Biochemist: An arginine stands out beside the leucines and alanines of this site on the putative ribosomal protein YlxQ, from Clostridia. The binder is a helical minibinder of 67 residues.

The target sequence is: MNDVYNLLGLAYRAGKVAWGYQAVMAALKRRKVFLLLMAGDSSPRLKRKLLTTCREYAIEGIVYGDKVTMGAALGKPPCAVVGVTDANLARLIRQHVREVGA

The starting binder is: MSRREARRIYRRALRELRRRGDRELVEIARSLFEGLLERPGSVSERDAIRLFRLFISIARRRARRRR

This is the structural model for those sequences.
């Protein structure tokens, strides 16, 4: 299991991850989301909507992985979107996503 | 299984990360440790070991990338 998913799993247990669309949107409204990850196999319409929302809130949104793997990292069912609610952790996860892509 | 055991593991992990000079990882690991301990019903020893192993692995990769 790669470091992004290992970090998400620990962060979720520590209360630093919003899981699922409704929780992510609620956390966004409270300005608690610092990074949004959306599954690559989510619909193009959902991904565009989430990326637009990320721009409106001035946070980074990244397409990463797939629904099954993202859900499994948190011990949850398949999941289209998660939000990282700790700024330093979000920075670390973003760095790791870029390293894998590089 | 006790909170004392988990705290001991976390403190050792933080010392090791500090020795490696990666202060950003120390702060992130501390924040996760505090969050894990605050949640009711959580057995923190296994989480402490997982956090330690993960963050040492991350620290090693960051050090190699700098070289």
């Amino acid at each position: 299991m790669n470091d992004v998913y290992n970090l998400l799993g620990l962060a979720y247990r520590a209360g630093k991850v919003a899981w699922g669309y409704q929780a992510v949107m609620a956390a966004l409204k409270r300005r608690k989301v610092f990074l949004l990850l959306m599954a690559g196999d989510s619909s193009p319409r959902l991904k565009r909507k989430l990326l637009t929302t990320c721009r409106e809130y001035a946070i980074e949104g990244i397409v990463y992985g797939d629904k099954v793997t993202m859900g499994a990292a948190l011990g949850k069912p398949p999941c289209a979107v998660v939000g990282v609610t700790d700024a330093n952790l979000a920075r670390l996860i973003r760095q790791h996503v870029r390293e894998v892509g590089a | 299984m006790s909170r004392r055991e988990a705290r001991r593991i976390y403190r050792r992990a933080l010392r090791e990360l500090r020795r490696r000079g990666d202060r950003e990882l120390v702060e992130i690991a501390r924040s996760l440790f505090e969050g894990l301990l605050e949640r009711p019903g959580s057995v923190s020893e296994r989480d402490a070991i997982r956090l330690f192993r993960l963050f040492i692995s991350i620290a090693r990769r960051r050090a190699r990338r700098r070289r």

Structural biologist: Every structure and binding outcome here is computed rather than measured. Edits are always to the binder, and each design is compared with the best so far, the reference.

Biochemist: Tell me whether glutamate in place of Ser31, with tyrosine in place of Leu54, affects binding.

Structural biologist: It seems to: predicted binding weakens greatly. On helix 2, Ser31 hydrogen-bonds to target Asp86, whereas glutamate sets one negative charge beside another. On helix 3, Leu54 rests against target Asp3, Asn6 and Leu7, but tyrosine keeps only Asn6. Either change could be costly.

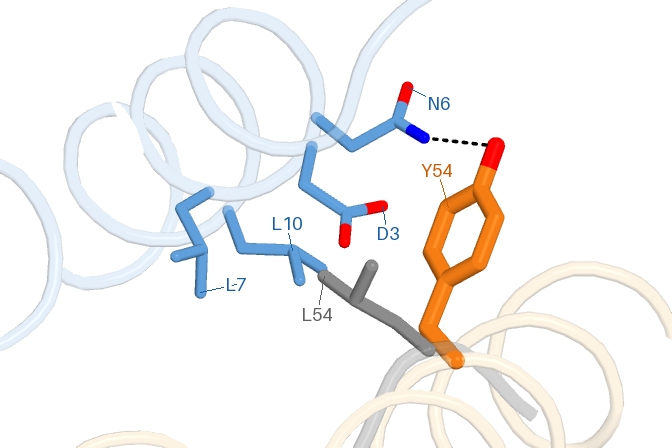
Tyrosine (orange) in place of Leu54 (gray), with target Asp3, Asn6, Leu7 and Leu10 in blue. Here and below, any dashes link polar atoms that lie close in one sampled model; a bond that most other predictions lack is treated as absent in the text.

Biochemist: Would leucine in place of Gly35 and tryptophan in place of Leu36 make a stronger or weaker candidate?

Structural biologist: Much weaker, the prediction suggests. On helix 2, Gly35 grazes target Ala14, and Leu36 lies against target Arg13 and Ala14. The variant cannot be placed reliably, perhaps because this close approach leaves too little room for both larger side chains.

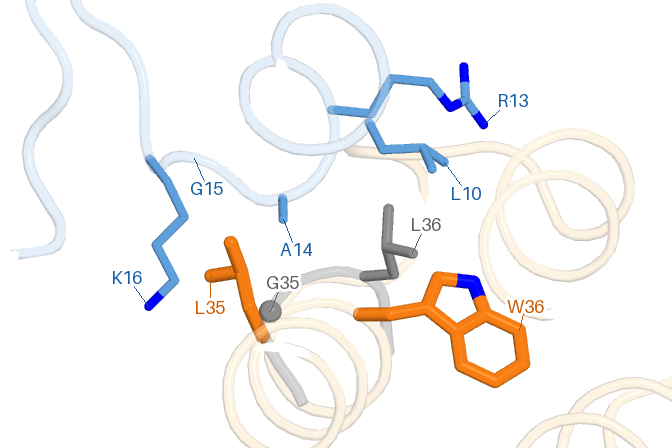
Tryptophan in place of Leu36 and leucine in place of Gly35, overlaid on the reference pose near target Arg13 and Ala14.

Biochemist: Does leucine in place of Arg39, with lysine in place of Arg62, strengthen binding?

Structural biologist: No, modelled binding weakens. In the binder's loop, leucine still touches target Ala14 but cannot make arginine's hydrogen bond to the target's Arg13 backbone. On helix 3, the shorter lysine loses the hydrogen bond to target Gln95.

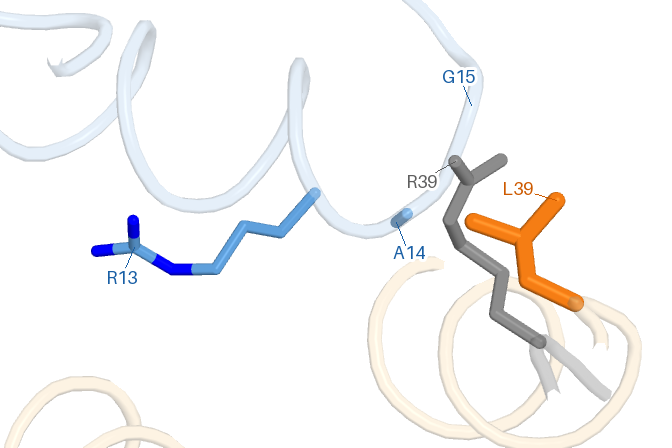
Leucine in place of Arg39, by target Arg13, Ala14 and Gly15.

Biochemist: Before I order isoleucine in place of Arg39 and tryptophan in place of Phe55, do they hurt binding?

Structural biologist: Yes, binding is expected to suffer badly. Isoleucine's side chain offers no hydrogen bond, and tryptophan may crowd the spot where Phe55 meets target Leu7 and Leu92. That is inference, since no dependable arrangement emerges.

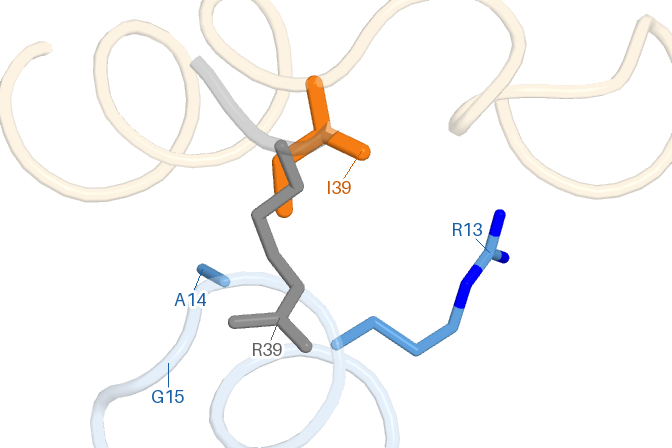
Isoleucine in place of Arg39, by target Arg13, Ala14 and Gly15.

Biochemist: Determine whether binding rises with phenylalanine in place of Tyr10 and alanine in place of Leu36.

Structural biologist: No, it is predicted to fall. Alanine scarcely reaches target Arg13 and Ala14, which leucine covers, and binder Phe55 leaves target Leu92. Binder position 10, on helix 1, makes no lasting target contact either way.

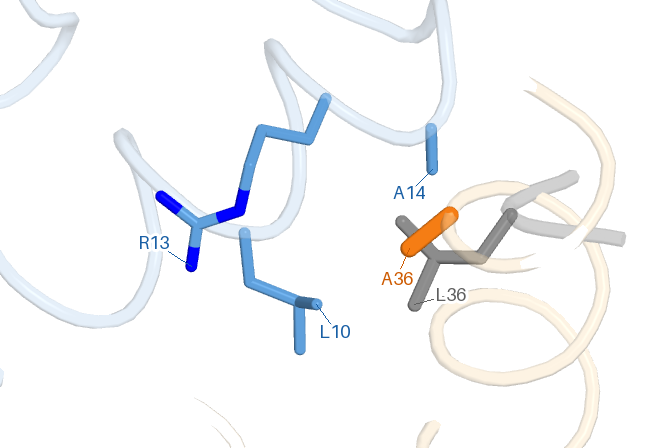
Alanine in place of Leu36, facing target Leu10, Arg13 and Ala14.

Biochemist: With valine in place of Leu51 and histidine in place of Arg62, is binding tightened or loosened?

Structural biologist: Loosened, going by the prediction. On helix 3, valine settles against target Leu10, which leucine only brushes. However, histidine loses the hydrogen bond to target Gln95 and binder Ile58 eases off target Leu7, which may outweigh that gain.

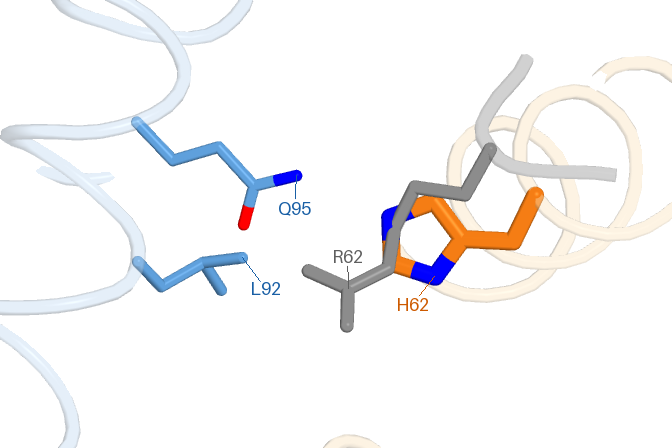
Histidine in place of Arg62, near target Leu92 and Gln95.

Biochemist: Does valine in place of Leu51 affect binding when paired with phenylalanine in place of Leu54?

Structural biologist: It seems to: computed binding improves. The ring keeps leucine's contacts with target Asp3, Asn6 and Leu7 and adds target Leu10, which binder Val51 and Leu32 now also meet. Burying that leucine plausibly outweighs the packing lost elsewhere by binder Leu25, Leu32 and Phe55. Both edits carry forward into the reference.

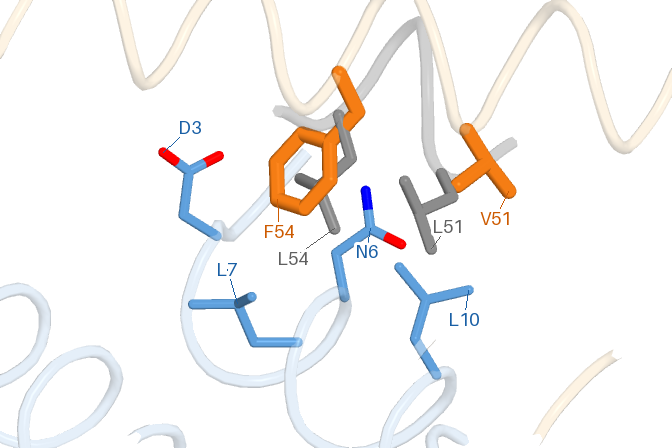
Phenylalanine in place of Leu54 and valine in place of Leu51, with target Asp3, Asn6, Leu7 and Leu10.

Biochemist: Is a design with methionine in place of Leu32 and histidine in place of Arg65 stronger or weaker?

Structural biologist: Far weaker, as modelled. On helix 2, methionine keeps target Leu10 and adds target Leu89, but histidine gives up the salt bridge from the end of helix 3 to target Glu99. Being shorter and mostly uncharged, it is probably a poor substitute there.

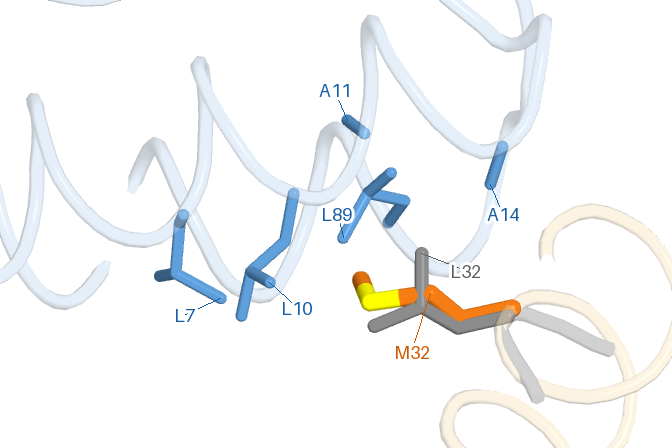
Methionine in place of Leu32, among target Leu10, Ala11 and Leu89.

Biochemist: Do glutamine in place of Arg50 and leucine in place of Phe54 give stronger binding than the reference?

Structural biologist: No, predicted binding weakens sharply. Glutamine removes a positive charge near target Arg13, which sounds helpful, but leucine retains only target Asn6 from the ring's broad footprint. That lost packing is the likelier cause.

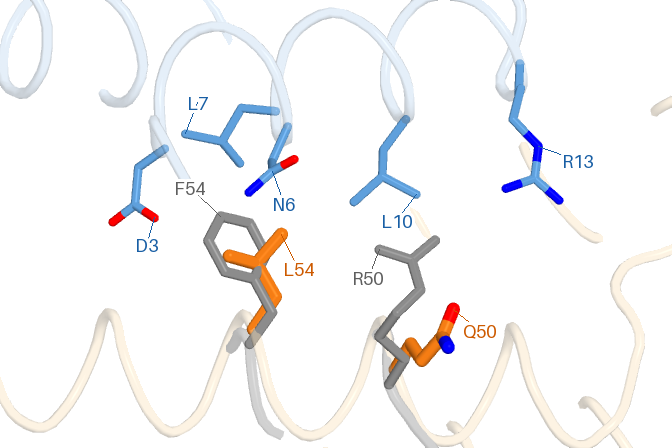
Leucine in place of Phe54 and glutamine in place of Arg50, near target Asn6, Leu10 and Arg13.

Biochemist: Before arginine in place of Phe54 and tryptophan in place of Ile58 go on the order sheet, do they hurt?

Structural biologist: Yes, modelled binding suffers severely, and the binder's position becomes uncertain. Arginine would bring charge against target Leu7 and Leu10. One helical turn along, tryptophan adds bulk where Ile58 skims target Leu7, Leu92 and His96.

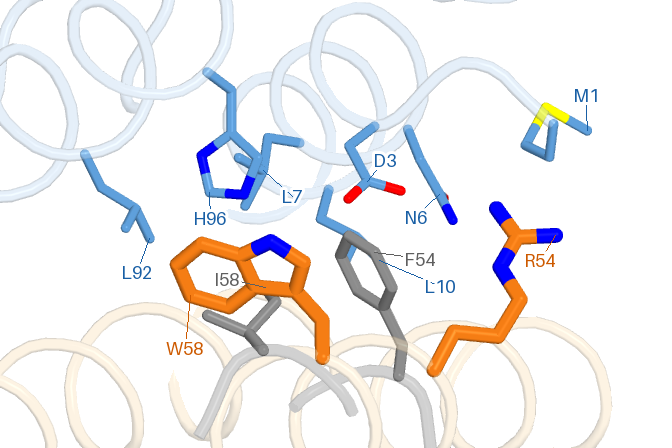
Arginine in place of Phe54 and tryptophan in place of Ile58, overlaid on the reference pose near target Leu7, Leu10 and His96.

Biochemist: Does binding rise with leucine in place of Ile28 and threonine in place of Arg39?

Structural biologist: No, it is computed to fall. On helix 2, leucine keeps target Asn88, Leu89 and Leu92. Threonine preserves the backbone hydrogen bond but loses packing against target Ala14 and Gly15, and binder Asp47 loses its salt bridge to target Arg13. Arginine's length may therefore matter too.

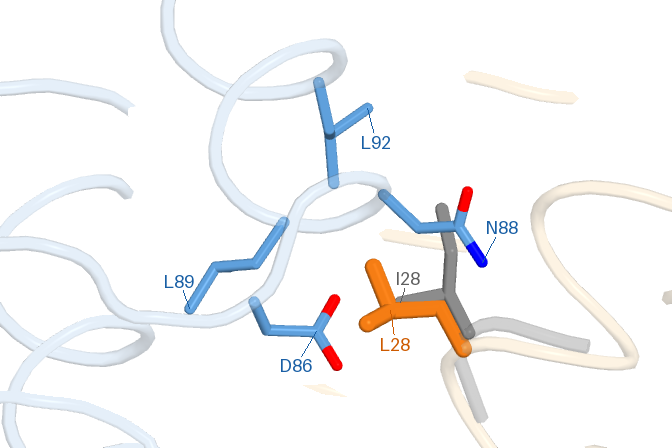
Leucine in place of Ile28, facing target Asn88, Leu89 and Leu92.

Biochemist: With isoleucine in place of Leu32 and tyrosine in place of Phe54, is binding tighter or looser?

Structural biologist: Looser, by prediction. Position 32 shifts from target Leu10 to target Ala11 and Ala14. Tyrosine keeps the ring's contacts except target Asp3, but its hydroxyl may be awkward to accommodate.

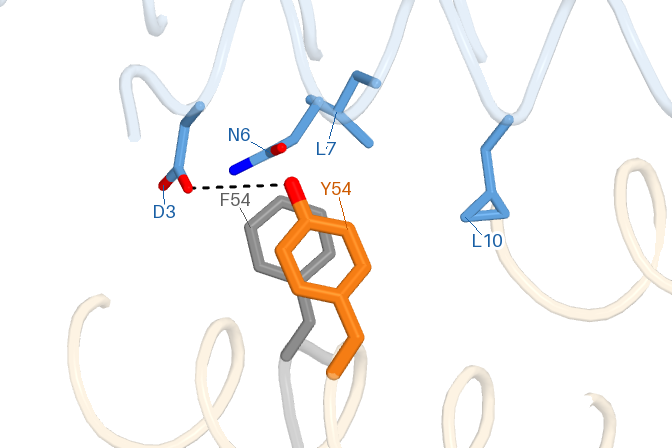
Tyrosine in place of Phe54, beside target Asp3, Asn6, Leu7 and Leu10.

Biochemist: Tell me whether methionine in place of Leu36 and alanine in place of Asp47 change binding.

Structural biologist: They seem to: expected binding drops steeply. Methionine holds target Arg13 and Ala14 and adds target Leu10, while alanine removes the salt bridge from helix 3 to target Arg13. Since contacts are otherwise gained, that missing charge pair is the main suspect.

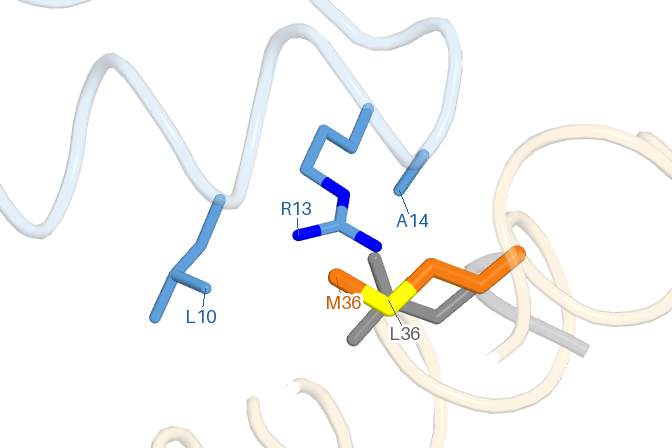
Methionine in place of Leu36, facing target Leu10, Arg13 and Ala14.

Biochemist: Would valine in place of Leu32 and histidine in place of Phe54 make a stronger or weaker binder?

Structural biologist: A much weaker one, in the model. Valine trades target Leu10 for target Leu89, and the smaller, more polar histidine keeps target Asn6 and Leu10 but loses Asp3 and Leu7. Both edits may leave that target helix less well covered.

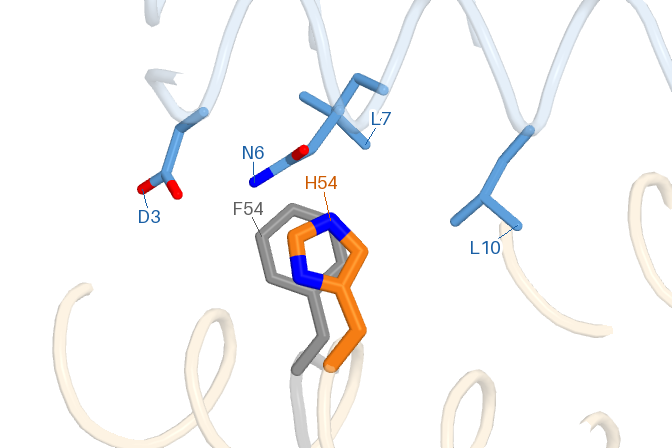
Histidine in place of Phe54, beside target Asp3, Asn6, Leu7 and Leu10.

Biochemist: Does alanine in place of Leu36, with arginine in place of Phe54, improve on the reference?

Structural biologist: No, predicted binding is far weaker, with no trustworthy bound structure. Shrinking the side chain over target Arg13 and Ala14 while charging the one over target Leu7 and Leu10 probably undermines the grip of both interface helices.

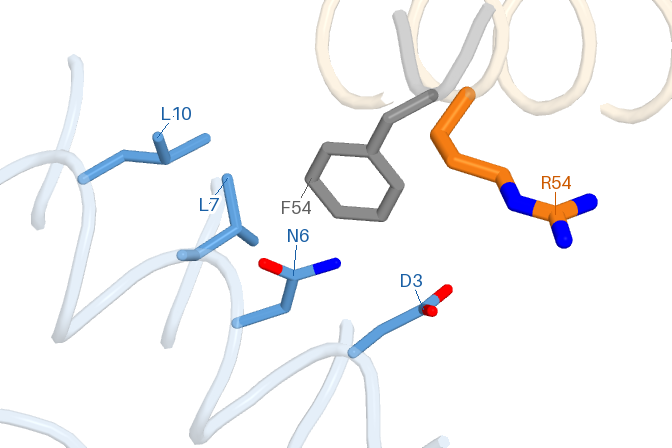
Arginine in place of Phe54, overlaid on the reference pose near target Asp3, Asn6, Leu7 and Leu10.

Biochemist: If I order proline in place of Ile28 and leucine in place of Ile58, does binding suffer?

Structural biologist: No, the predicted effect is essentially neutral, so the reference stands. Proline, which usually strains a helix, keeps target Asn88 and Leu92 but loses Leu89, while leucine firms up contact with target His96. Binder Leu25, Glu27 and Ser31 gain contacts, perhaps offsetting lost polar links to target Arg91 and Gln95.

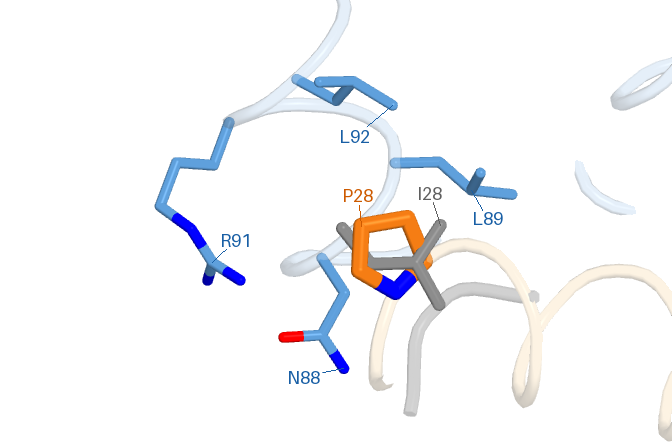
Proline in place of Ile28, near target Asn88, Leu89 and Leu92.

Biochemist: Determine whether binding rises with leucine in place of Glu24 and valine in place of Ile28.

Structural biologist: Yes, it is predicted to rise. On helix 2, leucine exchanges a salt bridge to target Arg91 for packing against target Asn88, Arg91 and Leu92. Valine keeps isoleucine's partners, and binder Ser31 regains its hydrogen bond to target Asp86. Nonpolar burial may be worth more here than the charge pair. Both edits join the reference.

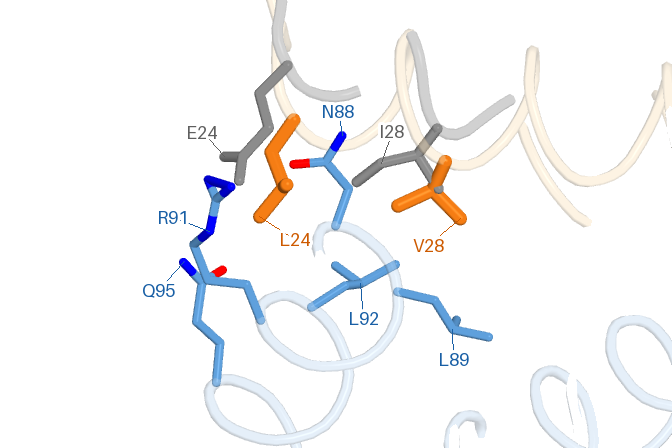
Valine in place of Ile28 and leucine in place of Glu24, with target Asn88, Leu89, Arg91 and Leu92.

Biochemist: Do isoleucine in place of Val28 and tryptophan in place of Arg39 tighten or loosen binding?

Structural biologist: They loosen it, as computed. Isoleucine meets the same residues as valine. Tryptophan leans on target Arg13 but loses the backbone hydrogen bond and the packing against target Ala14 and Gly15. Binder Leu32 and Leu36 also come off target Leu10, suggesting a shift in helix 2.

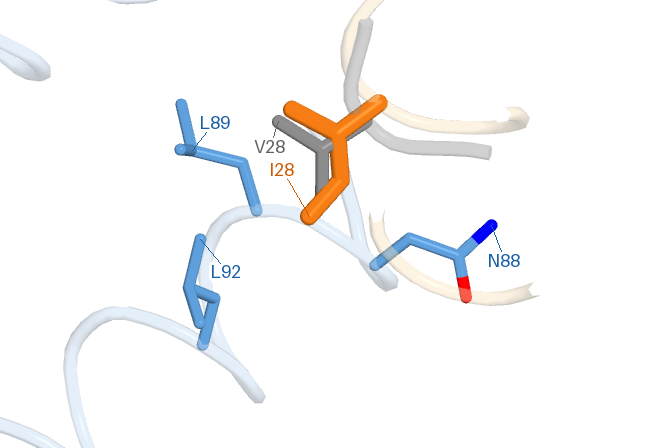
Isoleucine in place of Val28, facing target Asn88, Leu89 and Leu92.

Biochemist: Tell me whether phenylalanine in place of Leu36 and leucine in place of Arg65 affect binding.

Structural biologist: They appear to: modelled binding weakens. Phenylalanine keeps target Leu10, Arg13 and Ala14, but leucine cannot form the salt bridge to target Glu99, and binder Phe55 loses target Leu10. Again the bridge may matter, though no design isolates it.

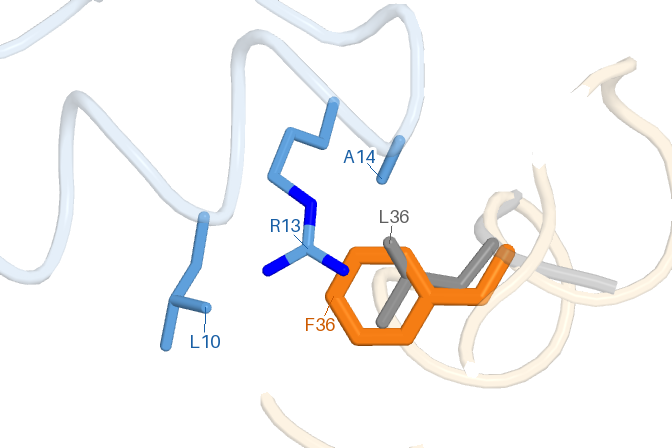
Phenylalanine in place of Leu36, facing target Leu10, Arg13 and Ala14.

Biochemist: Which design comes out best overall?

Structural biologist: The one with leucine in place of Glu24, valine in place of both Ile28 and Leu51, and phenylalanine in place of Leu54. It is predicted to bind far better than the start, with a confidently modelled interface.

Its sequence is: MSRREARRIYRRALRELRRRGDRLLVEVARSLFEGLLERPGSVSERDAIRVFRFFISIARRRARRRR

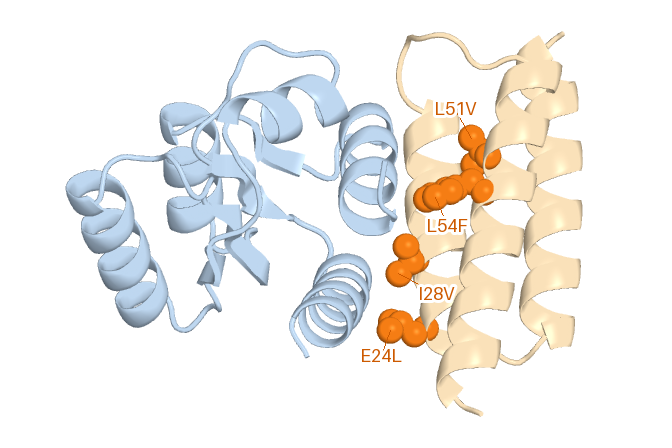
The final complex, with the target pale blue, the binder pale orange and side chains that differ from the start as orange spheres.

Biochemist: So what does this target want from a binder?

Structural biologist: The edits come in pairs, so individual roles are inferred. The predictions favor nonpolar cover for target Leu10 and its neighbours, supplied by binder Leu32, Leu36, Val51, Phe54 and Phe55, with a plain aromatic ring at 54. Around target Asn88 and Leu92, they favor the aliphatic pair of binder Leu24 and Val28.

They also favor keeping the surrounding polar links. Binder Asp47, Arg61 and Arg65 pair with target Arg13, Asp3 and Glu99, respectively, while binder Ser31, Arg39 and Arg62 hydrogen-bond to the target's Asp86, Arg13 backbone and Gln95. In the binder, they argue against a negative charge at 31, polar or charged side chains at 54, alanine at 36, added bulk at 35 and 36 together, and giving up Asp47 or the arginines at 39, 62 and 65.